# Side-chain swaps in a nanobody against a thioredoxin family protein

Target, a thioredoxin family protein from uncultured *Sneathia* sp.: MKKVLLIALLNMLAFSQVTYCKIIEYNKGNDTVELYKTLTQNKKIIVEFYSPTCEPCKRMSVTLNEIQDKIKYDIIKINYRKYNNISELYDINSVPRIIVFENGKPTKQIRGAWDNKYLIENLK

Starting nanobody (both chains numbered sequentially): QVQLVESGGGVVQTGDSLMLSCTVSGHTLSYLSVGWFRQTPRKQREFVAAIGNFDDETIYGNSVKGRFTVSRDNAKNMVYLRMNSLKPEDTAVYFCAVVVLTFSTTPRPSNVLYWGQGTQVTVSS

Modelled complex:
Amino acid sequence: MKKVLLIALLNMLAFSQVTYCKIIEYNKGNDTVELYKTLTQNKKIIVEFYSPTCEPCKRMSVTLNEIQDKIKYDIIKINYRKYNNISELYDINSVPRIIVFENGKPTKQIRGAWDNKYLIENLK
Amino acid sequence: QVQLVESGGGVVQTGDSLMLSCTVSGHTLSYLSVGWFRQTPRKQREFVAAIGNFDDETIYGNSVKGRFTVSRDNAKNMVYLRMNSLKPEDTAVYFCAVVVLTFSTTPRPSNVLYWGQGTQVTVSS
Repeated sequence: MKKVLLIALLNMLAFSQVTYCKIIEYNKGNDTVELYKTLTQNKKIIVEFYSPTCEPCKRMSVTLNEIQDKIKYDIIKINYRKYNNISELYDINSVPRIIVFENGKPTKQIRGAWDNKYLIENLK
Repeated sequence: QVQLVESGGGVVQTGDSLMLSCTVSGHTLSYLSVGWFRQTPRKQREFVAAIGNFDDETIYGNSVKGRFTVSRDNAKNMVYLRMNSLKPEDTAVYFCAVVVLTFSTTPRPSNVLYWGQGTQVTVSS
């Protein structure tokens, strides 16, 4: 009786630790300092550059929303034409583009739109 | 706000060594990738060297590889450029810079987030 109650209590505490990635639209204007600060202060964070008129980008957006609960790291989405100073800073000339940053250093990139399985495996 | 202040420039002779220093303030230095660019009149700023955040990975421009060494001391908030075997062609204003690293092998001025004010190095014949 007491052992079963303790096990159930521990399992309930484990459930309370579920975390989901946040998908965040970049909106800080030409202030690249906040982006740089965010990228350097996180052990791992994902950035997706996109355009609203880019059809593969629209498919990527749907895919990222579908797999959001499978990804541990926050995703920052940046409209690469609207924020051309950021695009120039990071050498972004085509979209969709995902860059994985670790302590502000780019370690991996994904070009083009991909399916759920590919993105889960490569963004874990 | 990040600020970069260079020091150690001056006039030296061909073959001499010189060390430039860059004091970095307004951010924890170990989080920054810091480099050096140089500029002569009527030319674009040329990449010289950079040292990466956390892992201290270094990158050198082809014209200085083997002669220059970039390093840092995070406890002192300092980045250094040791310049050996100086040539008249090394005469320039040297800028310390916070550089965002990309998948390109050589950083460009467009990859710079913050510039220092520069320090003059003159190498006499």

All structures and binding outcomes here were computed, and none was measured experimentally.

## Round 1: Y31H + Y114I

The binder's Y31, in CDR1, lay against target Q41, and Y114, in CDR3, against target V33. In the computational screen, the pair was predicted to strengthen binding, and it became the parent. H31 made a backbone hydrogen bond with target Y36. I114 had no steady contact, but neighboring L113 gained target T32 and V33. Either swap may have helped seat the loops on this helix.

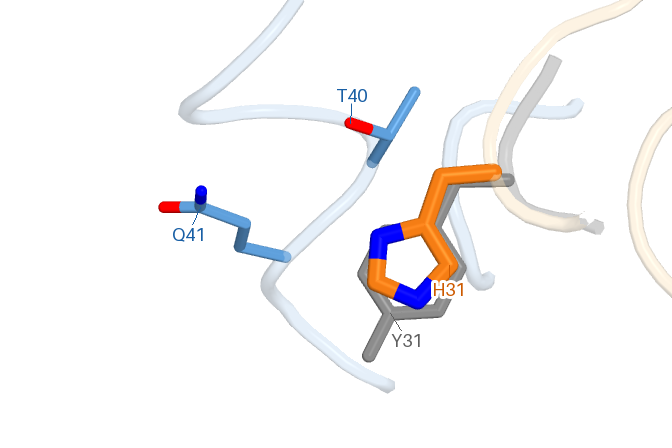
Y31H near target T40 and Q41, with the old side chain gray, the new one orange and target residues blue. Throughout, dashed lines are the polar contacts of just the one model drawn; the text follows the consensus of the predictions, so the two can differ.

## Round 2: N53S + E57M

In CDR2, N53 hydrogen-bonded to the backbone of target N103, while E57 grazed target K105. The prediction was a worse binder, so the parent stayed. S53 only brushed the target, M57 had no steady contact, and binder H31 lost its backbone bond. Serine was perhaps too short to replace asparagine, although its effect was not isolated.

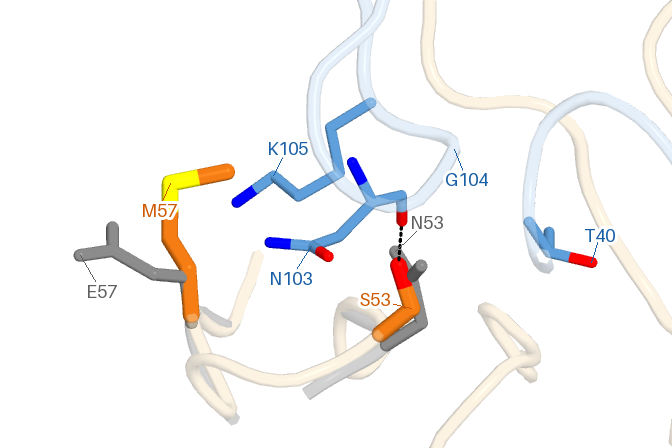
N53S + E57M with target T40, N103, G104 and K105.

## Round 3: H27E + L101Q

H27 in CDR1 rested on target K37, and L101 in CDR3 skimmed target P106. Against the parent, the computed outcome was positive for binding, and both swaps were kept. E27 formed a salt bridge with K37, Q101 lay against target K105, and binder E57 gained a salt bridge to K105. Acidic and polar partners plausibly suited these lysines, but the credit could not be divided.

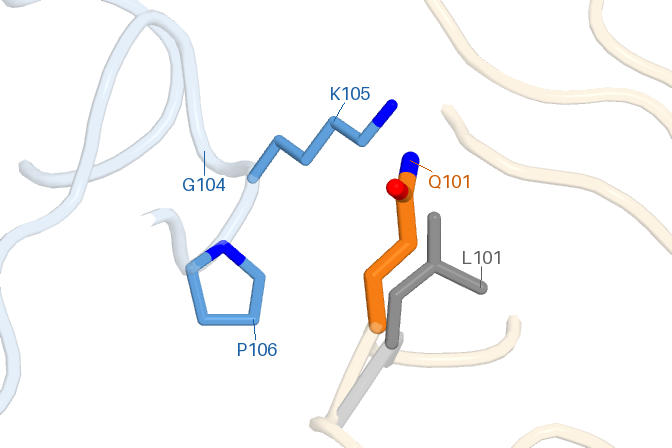
L101Q beside target G104, K105 and P106.

## Round 4: V100T

V100 in CDR3 nestled against target Y36, L89 and Y90. The swap was evaluated for predicted binding, and the call was strongly unfavorable, so valine stayed. T100 still touched Y36 and L89 and hydrogen-bonded to Y90, but binder T102 and S104 lost their bonds to target D91. Since threonine resembles valine in shape, its hydroxyl probably suited this hydrophobic patch poorly and shifted the loop.

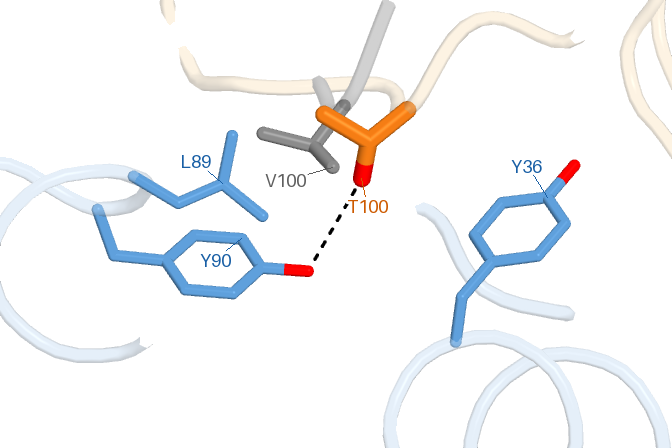
V100T among target Y36, L89 and Y90.

## Round 5: L113H

L113 in CDR3 covered target T32, V33 and Y36. What the swap did to predicted binding was weaken it sharply, and it was dropped. H113 retained only T32. A flat, polar ring apparently could not fit the valine and tyrosine as leucine's branched hydrocarbon had.

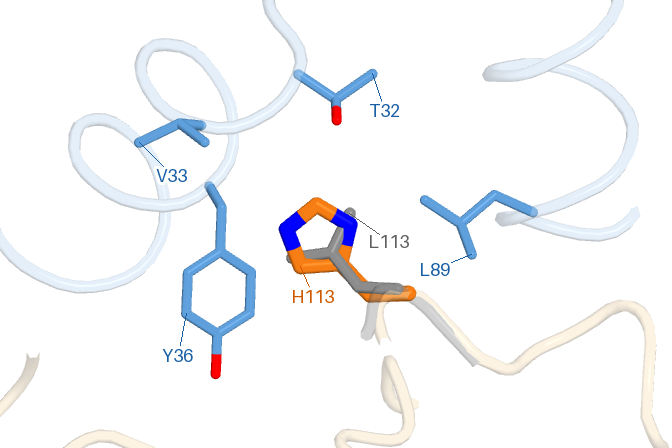
L113H with target T32, V33, Y36 and L89.

## Round 6: T102I + S104T

In CDR3, T102 touched target Y90 and D91, and both it and S104 hydrogen-bonded to D91. Predicted affinity went down, leaving the parent in place. I102 kept only Y90, and T104 had no steady contact. Isoleucine lacks a hydroxyl, and threonine's extra methyl may have misdirected its own, so together they probably deprived the aspartate of donors.

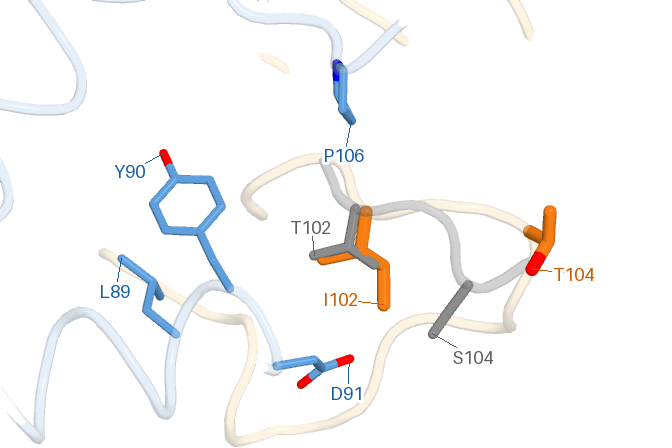
T102I + S104T near target L89, Y90, D91 and P106.

## Round 7: V99A + L113S

In CDR3, V99 had marginal contact with target Y36, whereas L113 spanned target T32, V33 and Y36. The screen predicted much weaker binding, and neither swap was kept. A99 had no steady contact, and S113 offered only a hydrogen bond to T32. Binder L32 and V98 left Y36, although S33 reached it, and N53 lost its bond. Shrinking both side chains likely disrupted the hydrophobic packing.

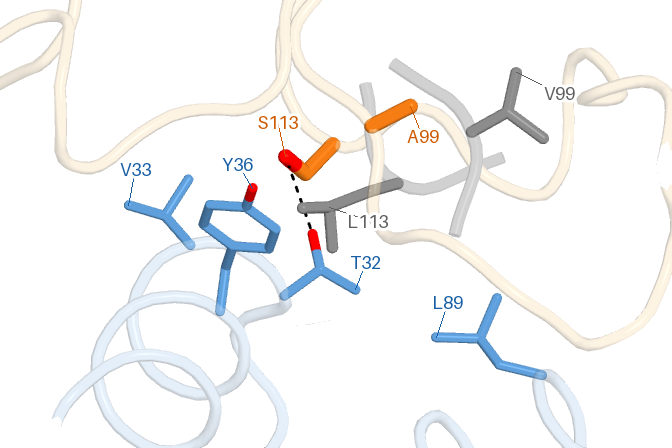
V99A + L113S with target T32, V33, Y36 and L89.

## Round 8: S110D

S110 in CDR3 lightly touched target E88, L89 and D91. The model gave a far worse binder, so serine remained. D110 merely grazed L89, and binder T102 and S104 again lost D91. Repulsion from the target's acidic E88 and D91 may have displaced the loop, which would explain why so lightly engaged a position mattered.

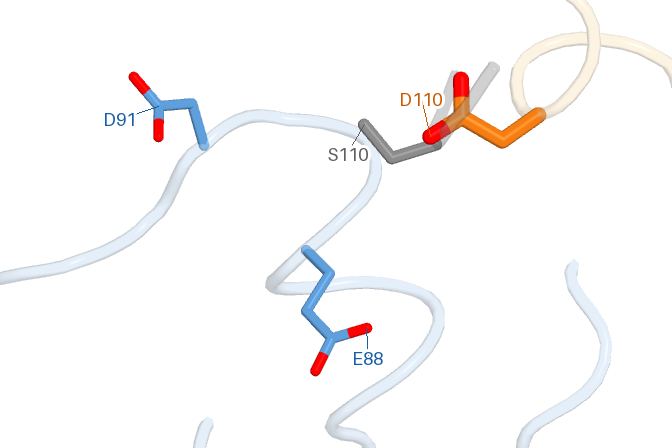
S110D near target E88 and D91.

## Round 9: E57S

E57 in CDR2 held a salt bridge with target K105. Relative to the parent, the computed outcome was essentially flat, and the swap was not adopted. S57 made no steady contact. The bridge thus seemed dispensable, perhaps because binder D55 already paired with that lysine.

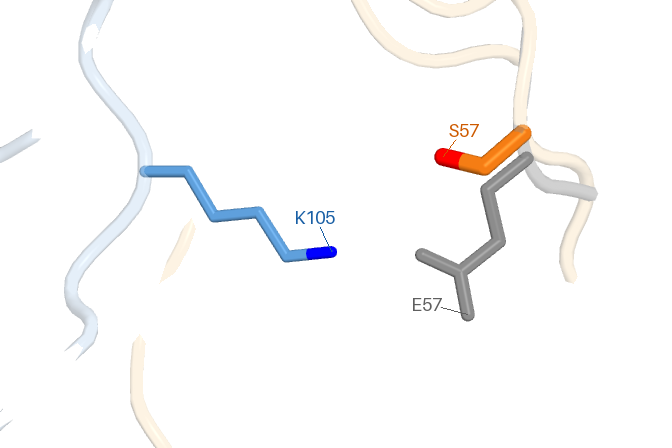
E57S beside target K105.

## Round 10: D55E + F103K

D55 in CDR2 paired with target K105, and F103 in CDR3 lay across target I99, P106, T107, K108 and Q109. The call on predicted binding was strongly unfavorable, and the parent stood. The variant could not be placed reliably, so its contacts were unknown. Replacing a broadly packed ring with a positive charge near K108 was a plausible cause, but the longer acid at 55 may have contributed.

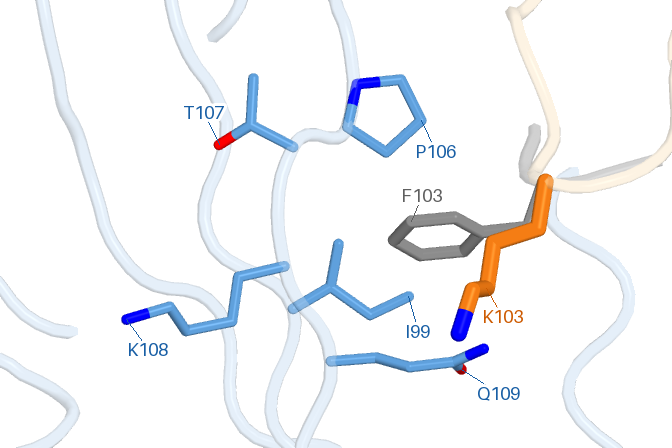
F103K, laid onto the earlier design's pose, with target I99, P106, T107, K108 and Q109.

## Round 11: H31I

H31 in CDR1 made a backbone hydrogen bond with target Y36. The swap's predicted effect was to strengthen binding, and this variant became the parent. I31 made its backbone bond with target T40 instead and leaned on Q41, as the original tyrosine had. A compact, branched side chain probably sat better against this part of the helix.

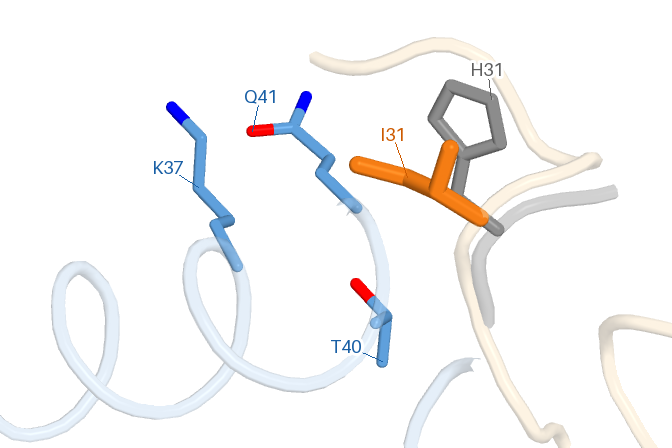
H31I with target K37, T40 and Q41.

## Round 12: N111K + V112W

In CDR3, N111 hydrogen-bonded to target D91 and the backbone of target L89, which V112 only brushed. Predicted affinity fell steeply, and both swaps were discarded. K111 found no steady partner, despite the acids in this region. W112 contacted target N85, E88 and L89 and hydrogen-bonded to E88, but binder I31 and S33 lost their backbone bonds. The new surface apparently could not offset the lost asparagine bonds and altered CDR1 contacts.

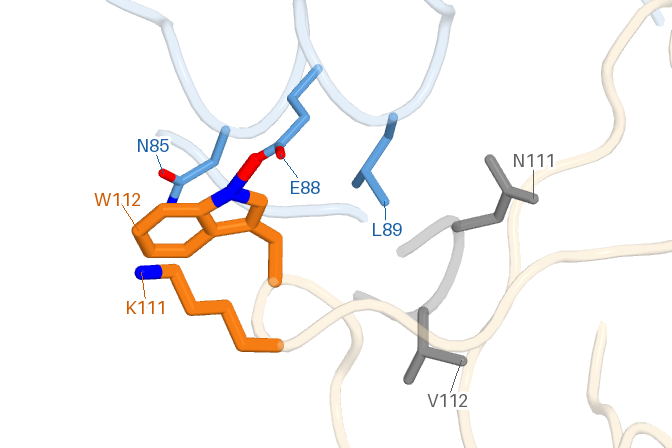
N111K + V112W near target N85, E88 and L89, with the old binder laid onto the new pose.

## Round 13: L32K + F54N

L32 in CDR1 rested on target Y36, and F54 in CDR2 on target N103. The screen predicted roughly unchanged binding, so the parent was retained. K32 made a backbone bond with Y36 and touched target T40, while N54 had no steady contact. Binder L29 gained target Y36 and K37, and Q101 gained P106, whereas I31 and S33 lost their holds. Gains and losses may have cancelled.

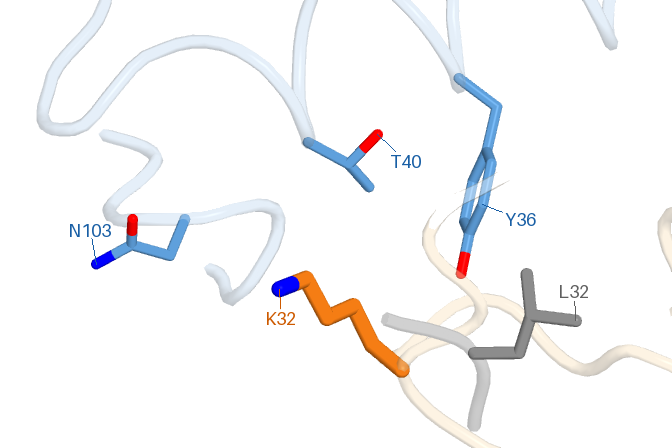
L32K with target Y36, T40 and N103, the old binder laid onto the new pose.

## Round 14: S33F + L113A

S33 in CDR1 made a backbone hydrogen bond with target Y36, which L113 in CDR3 covered along with target T32 and V33. The prediction was a much worse binder, and neither swap advanced. F33 had no steady contact, A113 scarcely reached T32 and V33, and the binder's salt bridges to target K105 disappeared. Alanine was probably too small, although the bulky phenylalanine could also have unsettled the fit.

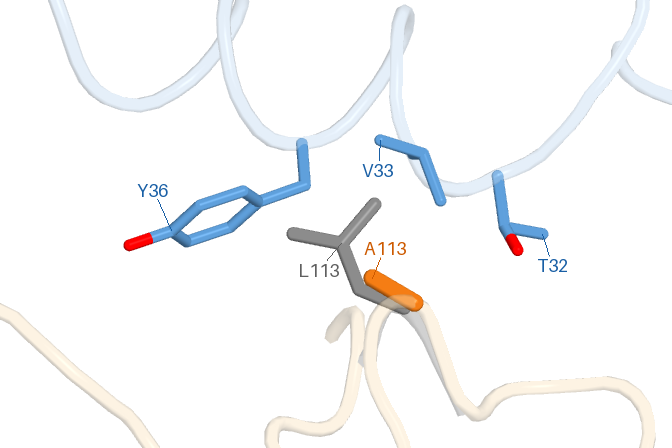
L113A near target T32, V33 and Y36, with the old binder laid onto the new pose.

## Round 15: F54I

F54 in CDR2 lay against target N103. Computed binding was about level with the parent's, and phenylalanine was kept. I54 preserved the contact. Together with the earlier asparagine variant, this suggested that the position did not require an aromatic ring.

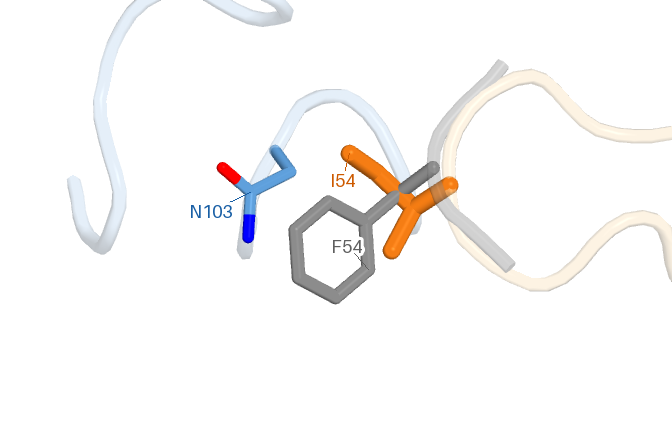
F54I beside target N103.

## Round 16: E57R + L113Y

E57 in CDR2 paired with target K105, and L113 in CDR3 sat on target T32, V33 and Y36. On evaluation, the predicted effect was strongly unfavorable, and the parent remained. R57 put a positive charge near K105, Y113 kept V33 and Y36 but lost T32, and binder I31 lost target T40 and Q41. Charge repulsion and an ill-fitting ring could each have been responsible.

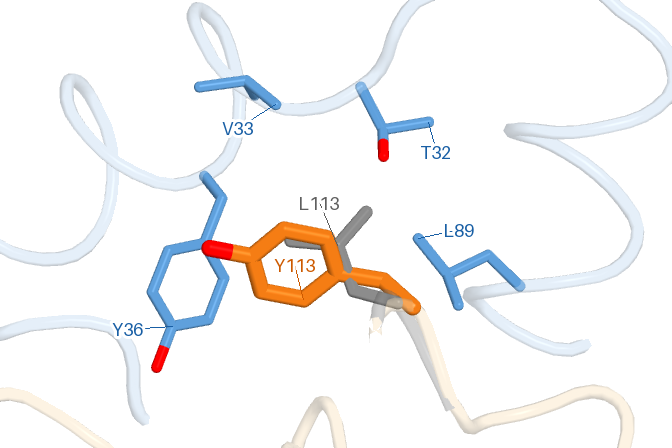
L113Y with target T32, V33, Y36 and L89.

## The resulting design

The best design came from round 11 and carried H27E + Y31I + L101Q + Y114I. It was predicted to bind far better than the starting nanobody, with a confidently modelled interface.

Final sequence: QVQLVESGGGVVQTGDSLMLSCTVSGETLSILSVGWFRQTPRKQREFVAAIGNFDDETIYGNSVKGRFTVSRDNAKNMVYLRMNSLKPEDTAVYFCAVVVQTFSTTPRPSNVLIWGQGTQVTVSS

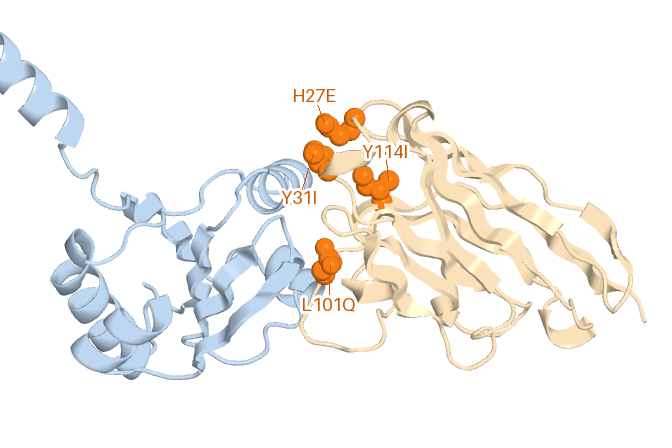
The final complex, with the target pale blue, the binder pale orange and side chains differing from the start as orange spheres.

## What the target wanted

The predictions favored aliphatic CDR3 side chains on the target's helices: V100 against Y36, L89 and Y90, and L113 against T32, V33 and Y36. Threonine at 100 and every variant replacing L113 fared far worse, although only histidine was tried alone at 113. They also favored preserving binder T102, S104, R108 and N111 as polar partners for target D91, and avoiding an acid at binder position 110.

Paired swaps gave less direct support for F103 across target P106 to Q109, N53 at the backbone of target N103, and E27, D55 and Q101 facing target K37 and K105. In CDR1, isoleucine outperformed histidine at 31. Binder positions 54 and 57 appeared more tolerant, though a positive charge near K105 seemed best avoided. New contacts generally did not pay when they cost the hydrophobic packing or the hydrogen bonds around target D91.